Biochemist: The target is a plasmid stabilization system protein from Bacteroidota, and the binder is an antibody Fv.

Target: MKIVWTKKARERFGEILEYIELKFGSTARRSFITKTKAFTRLLYEFPEIGTLEIPEKKIRGFQITKQTRVFYRLKNDQIILLTFFDSRQDPQKKPQ

Starting design: VH: QITLKESGPTLVKPTQTLTLTCTVSGFSLTTYDVHWIRQPPGKALEWLGVIESNGDKSYNAAFMSRLTITKDNSKNQVVLTMNNMDPVDTATYYCARDLDGDSPLAYWGQGTLVTVSS VL: DIQMTQSPSSLSASVGDRVTITCKASQDIIVNLAWYQQKPGKAPKLLIYDASIRFTGVPDRFSGSGYGTDFTFTISSLQPEDIATYFCQQYQSTPYTFGQGTKLEIK

Folding the sequences together gives this model.
């Protein structure tokens, strides 16, 4: 199964990285990268690990850190990362 | 101690087949992936391909028609075979182990220079 | 194929200087970028991976940053033993591709 990042997922990830580095420094940025990579490795082995949060759209969520949740969908032979959501952000940006 | 060492002929004639062996130590071929990379003199590195811990293979499309990578897990050996060698294939050839799958090349062999000349 | 373009291609600096090298990817590689050091006649050594994580045993003076397509490698205080060629590599998609390298010399 192949993991594919949408444009929105890549943009949100970058925004969160910049925010974390600005507010909490480079060690926190590196920790976030490490945890995200640990999740993608886990997702390769267990594609259904995330909670089915929007069943009608087949959207699953997984908590990467205390503040950051990733949303993804399984389609064909692909795992599609849809977006990242930081709990310190506007709730209206959470996928629906 | 993790080591990789390339061995094989250093001079090959045009049209001949190159066979290089990467002998590994300090890790298992059933756990880690091994890549082949080359560097023509004075030029950038070129990724050739990988054989994964499970035996799956991926090749650079530019070399795919001429390239085979195999391994023997019990002998700690990974073998590169490249057919129809040409003088432009003159390069230092490296084998390398990845860090932990789909990742950077953490451990490299010393490399072996292969010259393709009449 | 994703092309990696480094700048500058060569650089001369003094011991103690801050050195910065950039790498640009032709496509978004997120953080899937490594930096290597290669001395003449030697195999490359991994310094930085995932754009900003130092490999085991790499001194703190080496650092990396960036995401997406624009990446930066920094030596905070150049040492005599840092004379080498430095290059980036993407591992977002196969074929994995390398920058052309930056040759670093000391004045």
């Amino acid at each position: 199964m192949k993991i594919v990042w949408t444009k929105k997922a890549r943009e949100r990830f970058g925004e969160i990285l910049e925010y974390i580095e600005l507010k909490f420094g480079s060690t926190a940025r590196r920790s976030f990268i490490t945890k995200t990579k640990a999740f993608t490795r886990l997702l390769y082995e267990f594609p259904e690990i995330g909670t089915l949060e929007i069943p009608e759209k087949k959207i699953r969520g997984f908590q990467i850190t205390k503040q950051t949740r990733v949303f993804y969908r399984l389609k064909n032979d692909q795992i599609i990362l849809l977006t990242f959501f930081d709990s310190r952000q506007d709730p209206q940006k959470k996928p629906q | 101690q993790i080591t990789l060492k390339e061995s094989g002929p250093t001079l090959v004639k045009p049209t001949q087949t190159l066979t290089l062996t990467c002998t590994v130590s300090g890790f298992s071929l059933t756990t880690y992936d091994v890549h082949w990379i080359r560097q023509p003199p004075g030029k950038a590195l070129e990724w050739l391909g990988v054989i994964e811990s499970n035996g799956d293979k991926s090749y650079n499309a530019a070399f795919m028609s001429r390239l085979t990578i195999t391994k023997d897990n019990s002998k700690n050996q990974v073998v590169l075979t490249m057919n129809n060698m040409d003088p432009v294939d003159t390069a230092t050839y490296y084998c390398a182990r990845d860090l932990d799958g789909d990742s950077p090349l953490a451990y490299w062999g010393q490399g072996t220079l292969v010259t393709v000349s009449s | 194929d994703i092309q990696m373009t480094q700048s500058p291609s060569s650089l001369s600096a003094s011991v103690g200087d801050r050195v910065t090298i950039t790498c640009k990817a032709s496509q978004d590689i997120i953080v899937n970028l490594a930096w290597y050091q290669q001395k003449p006649g030697k195999a490359p050594k991994l310094l930085i991976y995932d754009a900003s994580i130092r490999f085991t045993g790499v001194p703190d003076r080496f650092s990396g940053s960036g995401y997406g397509t624009d990446f930066t490698f920094t030596i905070s205080s150049l040492q005599p033993e840092d004379i080498a060629t430095y290059f980036c590599q993407q591992y977002q998609s196969t074929p994995y591709t390398f920058g052309q390298g930056t040759k670093l010399e000391i004045k």

How does the antibody sit?

Structural biologist: Every structure and outcome here is computed, without experimental confirmation. Numbering is sequential along each chain, and antibody residues are marked heavy or light.

The light chain does most of the work, against a largely helical surface. In CDR-L1, light I30 nestles against the target's W5, R10 and F13, while light D28 forms a salt bridge with R10. Target K37 makes a hydrogen bond with light N32 and a salt bridge with light D50 of CDR-L2. Light S52 and I53 rest against target R30. In the framework, light G66 makes a backbone hydrogen bond to target R29, and light Y67 lies over target G14 and L17. Heavy D100, in CDR-H3, pairs with target R41.

Biochemist: Does heavy G101P improve or worsen binding?

Structural biologist: It is predicted to improve it, and is carried forward. Neither residue at this CDR-H3 position steadily touches the target, but neighboring heavy D102 gains a hydrogen bond to target Y44. Proline may stiffen the loop in a useful shape.

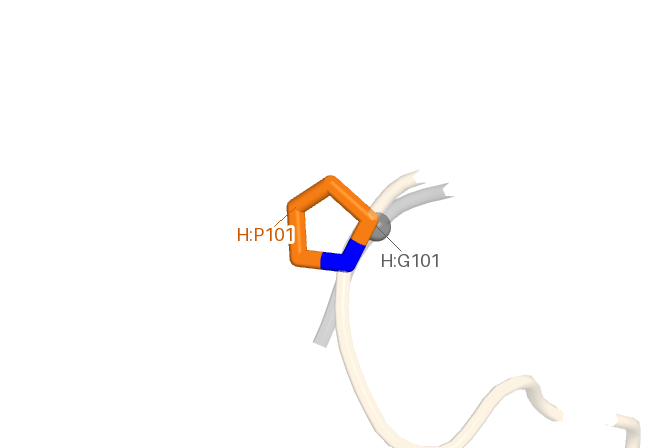
Heavy G101P, with no target residue near enough to draw; close-ups show old side chains in gray, new ones in orange and target residues in blue. Only one of the repeated predictions is pictured each time, with dashes for its possible hydrogen bonds; a bond that most other predictions lack is treated as absent in the text.

Biochemist: I'm considering ordering light I30L. Is it better or worse than the best design so far?

Structural biologist: Far worse; predicted binding drops sharply. Leucine still meets target W5 and R10 but loses F13, and the hydrogen bond to target Y44 also goes. The two side chains are similarly hydrophobic, so isoleucine's branching probably fits this patch better.

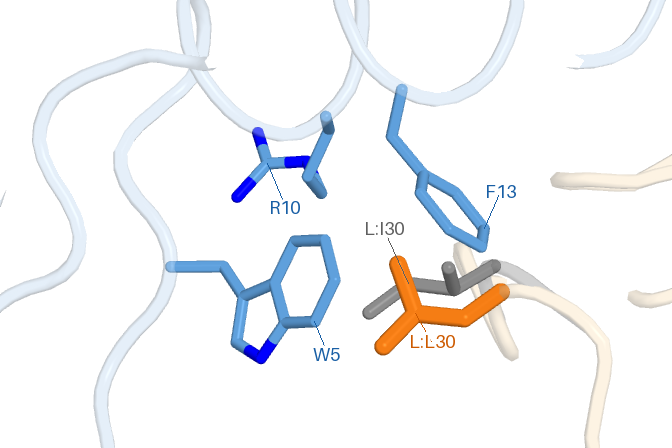
Light I30L beside target W5, R10 and F13.

Biochemist: What is expected from heavy D100Q with light T94R?

Structural biologist: Likely improved binding, and both are kept. In the proline-containing design, heavy D100 has no lasting contact, whereas glutamine lies against target R41 and hydrogen-bonds to it. Light position 94, in CDR-L3, makes no stable contact either way. Glutamine offers the visible explanation, but the trial doesn't separate the mutations. The gain comes despite losing the bond to target Y44.

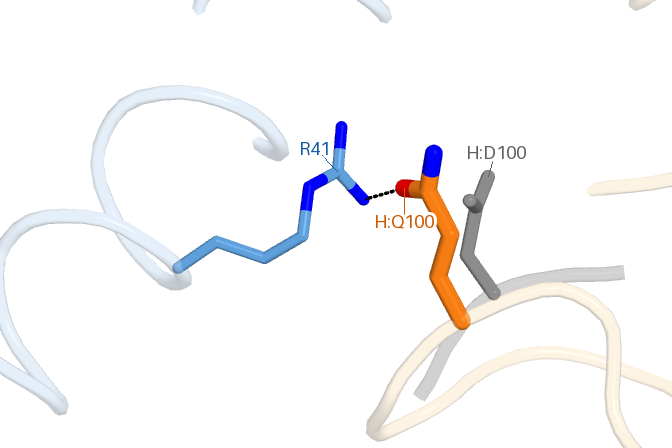
Heavy D100Q beside target R41.

Biochemist: Does light N32F help or hurt?

Structural biologist: It hurts predicted binding badly. Asparagine hydrogen-bonds to target K37, which the bulky phenyl ring cannot do in the same way. The variant has no reliable placement on the target, so that explanation is an inference.

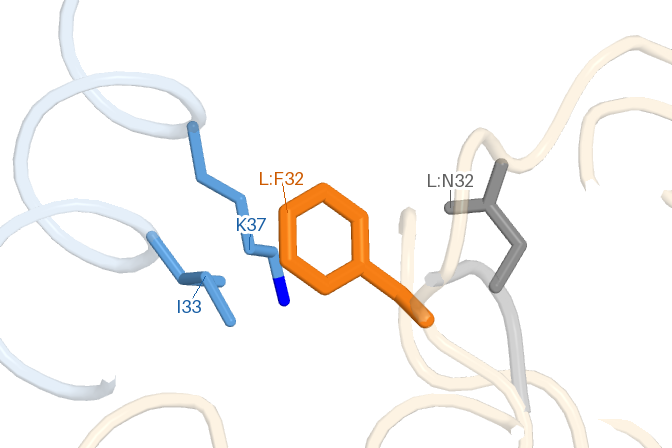
Light N32F with target I33 and K37.

Biochemist: Would heavy S103R with light I30L be a better or worse one to order?

Structural biologist: Worse; modelled binding drops. The CDR-H3 serine has no regular contact, while arginine brings positive charge near target K37 and R41, probably causing repulsion. Leucine again loses target F13, and light D50 no longer fits snugly against K37. Either mutation could contribute.

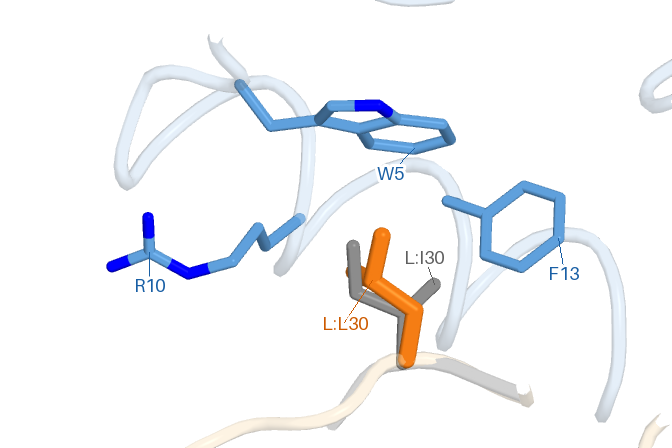
Light I30L with target W5, R10 and F13.

Biochemist: Give me the expected outcome for light N32Y with light D50A.

Structural biologist: Likely severely impaired, with no dependable pose. Together they replace the hydrogen-bond and salt-bridge partners of target K37, plausibly leaving its charge poorly accommodated.

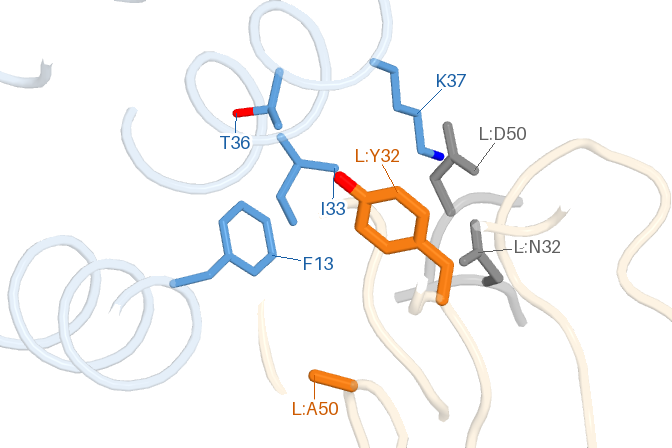
Light N32Y and D50A with target F13, I33, T36 and K37.

Biochemist: Does light D28R improve or worsen binding?

Structural biologist: It greatly worsens it in the prediction. In the best design so far, the aspartate lies against target R10. Another arginine could repel or crowd that residue, though the variant's placement is too uncertain to tell.

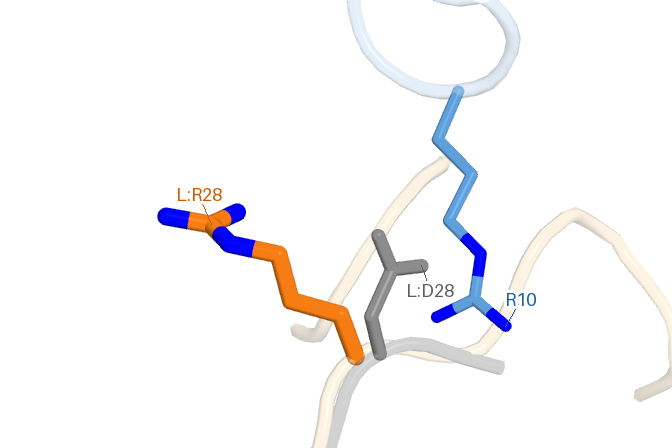
Light D28R, laid onto the earlier design's pose, beside target R10.

Biochemist: If I order heavy N54S, should I expect better or worse binding?

Structural biologist: Neither; it is predicted to be about the same, and isn't kept. Both residues at this CDR-H2 position lack a consistent target contact.

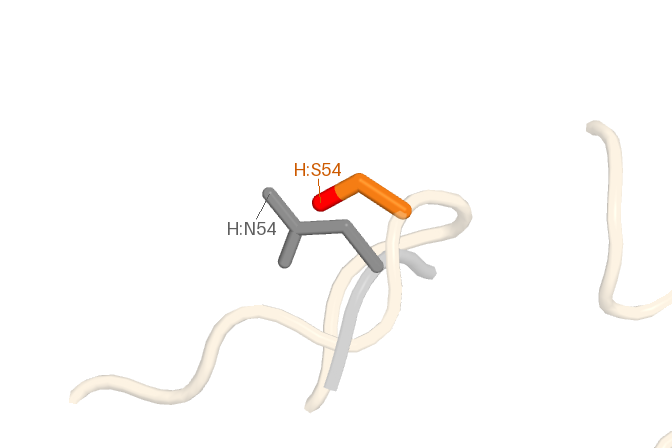
Heavy N54S, with no target residue close enough to show.

Biochemist: What is the expectation for heavy Q100I with light S52Y?

Structural biologist: Likely much weaker binding, and the prediction settles on no clear pose. Isoleucine cannot reproduce glutamine's hydrogen bond to target R41. Light S52 only grazes target R29, R30 and I33, and tyrosine may be too large there. Their effects can't be separated.

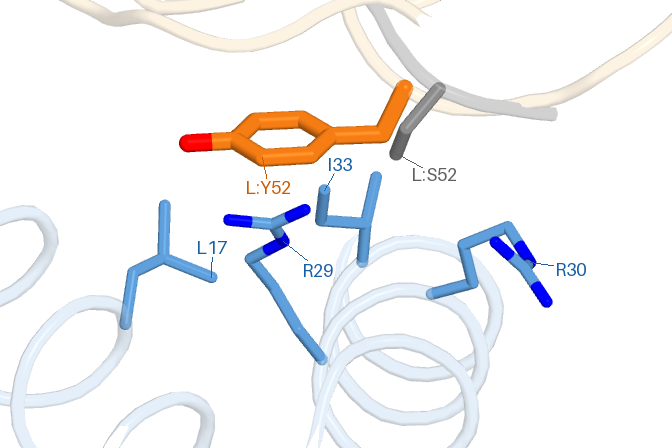
Light S52Y among target L17, R29, R30 and I33.

Biochemist: Do light I30L and light I53Q together improve or worsen things?

Structural biologist: They greatly worsen predicted binding, leaving the pose unresolved. Light I30L already does poorly alone. Light I53 only brushes target R30, I33 and T34, and whether glutamine there adds harm is unknown.

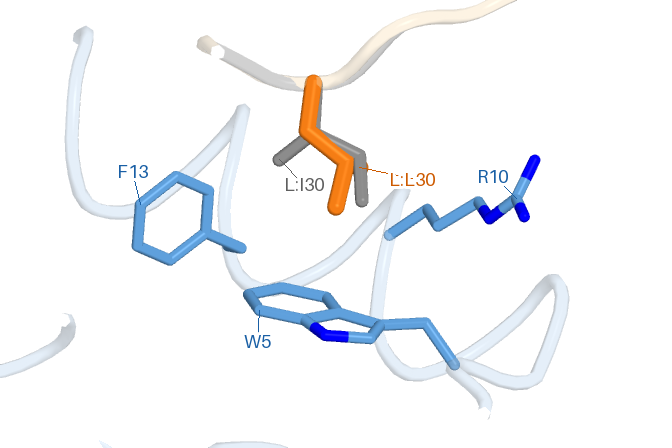
Light I30L, overlaid on the earlier design's pose, with target W5, R10 and F13.

Biochemist: How about ordering light S52D: better or worse?

Structural biologist: Neither; computed binding is about the same, so serine stays. Aspartate turns glancing contacts into a salt bridge with target R29 and closer contact with R30 and I33. The cost of stripping water from the charges may cancel the benefit.

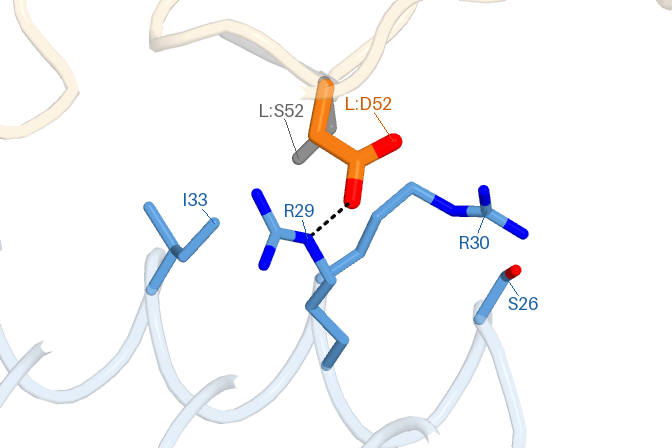
Light S52D among target S26, R29, R30 and I33.

Biochemist: What outcome is expected for light N32D?

Structural biologist: Likely comparable, so asparagine stays. The hydrogen bond to target K37 becomes a salt bridge. Taken with the aromatic replacements, this suggests that a small polar partner matters more than its charge.

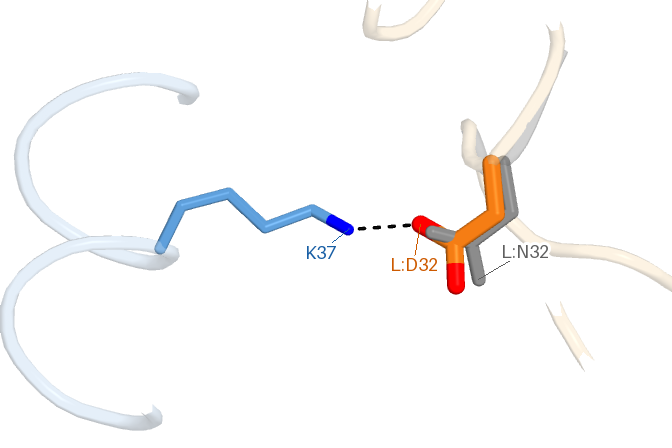
Light N32D beside target K37.

Biochemist: Does heavy D102N strengthen or weaken binding?

Structural biologist: Neither; the prediction looks neutral, and it isn't adopted. Here the aspartate only skims target K37, and asparagine makes no persistent contact, so little seems to be lost.

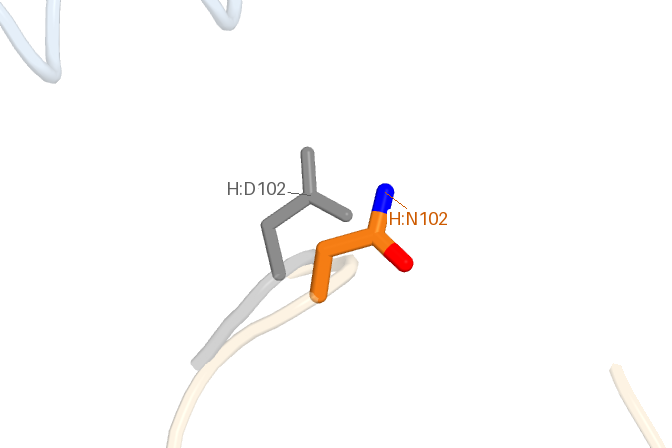
Heavy D102N, with no target residue within drawing range.

Biochemist: Suppose I order light D28Y. Better or worse?

Structural biologist: Far worse, by prediction. Tyrosine still leans on target R10, but light I30 loses its contact with that residue. Removing the negative charge and disturbing a neighbor's fit may both matter.

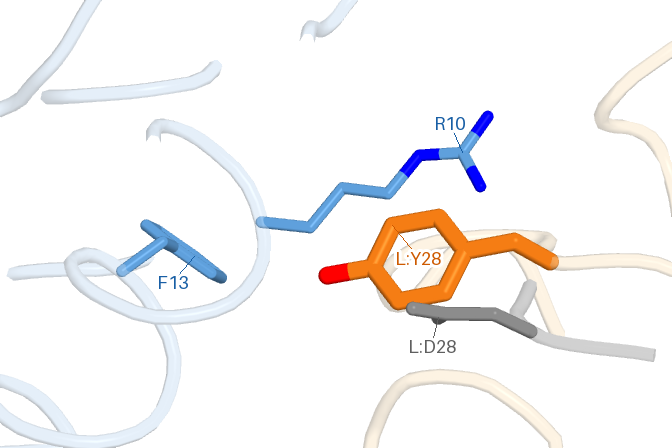
Light D28Y with target R10 and F13.

Biochemist: What should I expect from light I30E with light Q92I?

Structural biologist: Likely greatly impaired binding, without a trustworthy pose. Glutamate puts charge where isoleucine meets the rings of target W5 and F13, probably a poor trade even with R10 nearby. Light Q92, in CDR-L3, has only a faint contact with target R10, but its replacement may contribute.

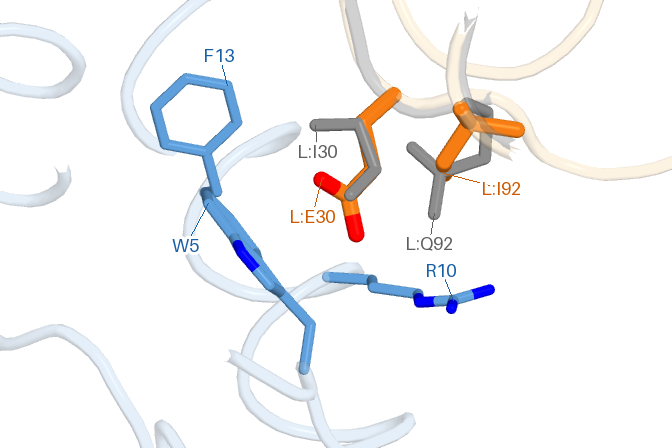
Light I30E and Q92I, laid onto the earlier design's pose, with target W5, R10 and F13.

Biochemist: Does heavy S53K improve or worsen binding?

Structural biologist: It improves predicted binding and is carried forward. Neither serine nor lysine at this CDR-H2 position steadily touches the target, so direct contacts don't explain the gain.

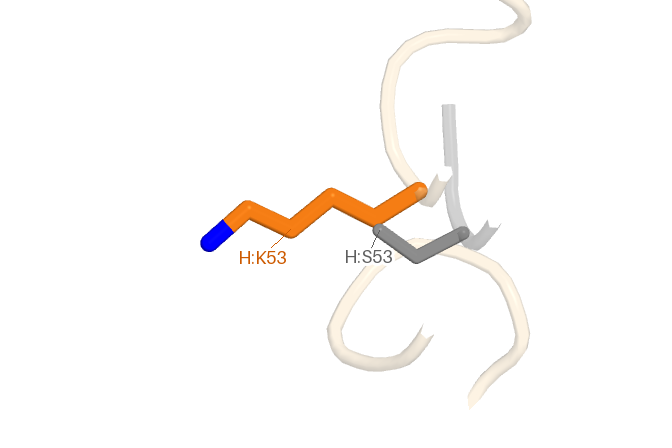
Heavy S53K, with no target residue near enough to appear.

Biochemist: Would light D28E be better or worse to order than the best design so far?

Structural biologist: Worse; predicted binding drops. In this design, aspartate forms a salt bridge with target R10. Glutamate touches R10 without that bridge, and light I53 loses its contact with target R30. The charge is unchanged, so the extra length probably spoils the geometry.

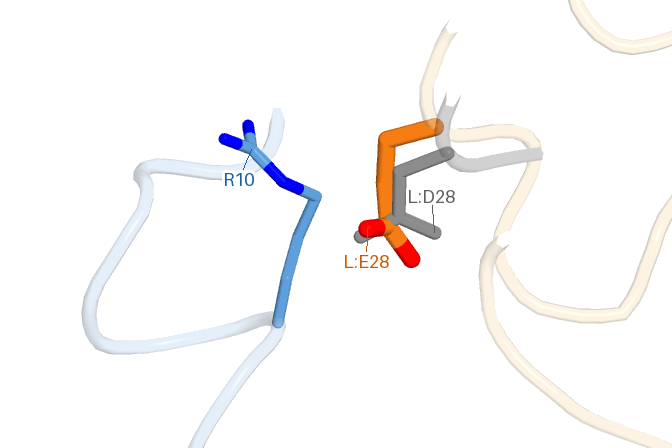
Light D28E beside target R10.

Biochemist: Which design is best overall?

Structural biologist: The one carrying heavy S53K, D100Q and G101P with light T94R. It is predicted to bind far better than the start, with a confidently modelled interface.

Its sequence: VH: QITLKESGPTLVKPTQTLTLTCTVSGFSLTTYDVHWIRQPPGKALEWLGVIEKNGDKSYNAAFMSRLTITKDNSKNQVVLTMNNMDPVDTATYYCARDLQPDSPLAYWGQGTLVTVSS VL: DIQMTQSPSSLSASVGDRVTITCKASQDIIVNLAWYQQKPGKAPKLLIYDASIRFTGVPDRFSGSGYGTDFTFTISSLQPEDIATYFCQQYQSRPYTFGQGTKLEIK

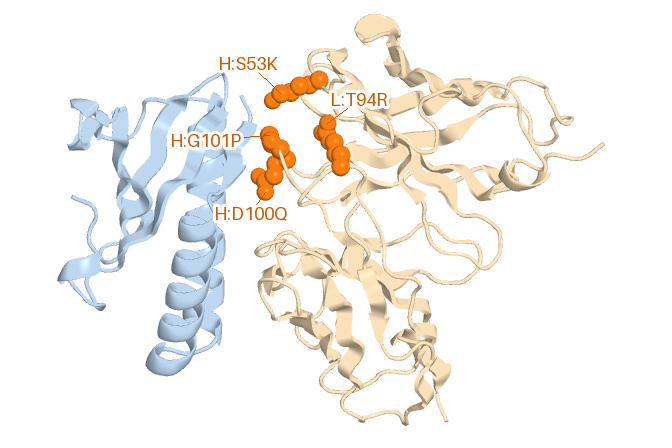
The final complex, with the target pale blue, the binder pale orange and side chains that differ from the start as orange spheres.

Biochemist: What does this target want from a binder?

Structural biologist: The predictions favor preserving the light chain's close fit: isoleucine at light 30 against target W5, R10 and F13, a short acidic aspartate at light 28 for R10, and asparagine or aspartate at light 32, alongside light D50, for target K37. Light 52 accepts serine or aspartate. Light V31, G66 and Y67 also make contacts, but their preferences are untested.

On the heavy chain, they favor proline at 101 and lysine at 53, neither in steady contact. Heavy Q100 engages target R41, though its benefit appears only together with light R94. Heavy D102 bonds to target Y44 in the final design, but asparagine is tolerated in an earlier one.

They argue against aromatics at light 32, longer or bulkier residues at light 28, and even leucine at light 30. From paired mutations only, they also cast doubt on charge at light 30, bulk at light 52, isoleucine at heavy 100 and arginine at heavy 103, close to target K37 and R41.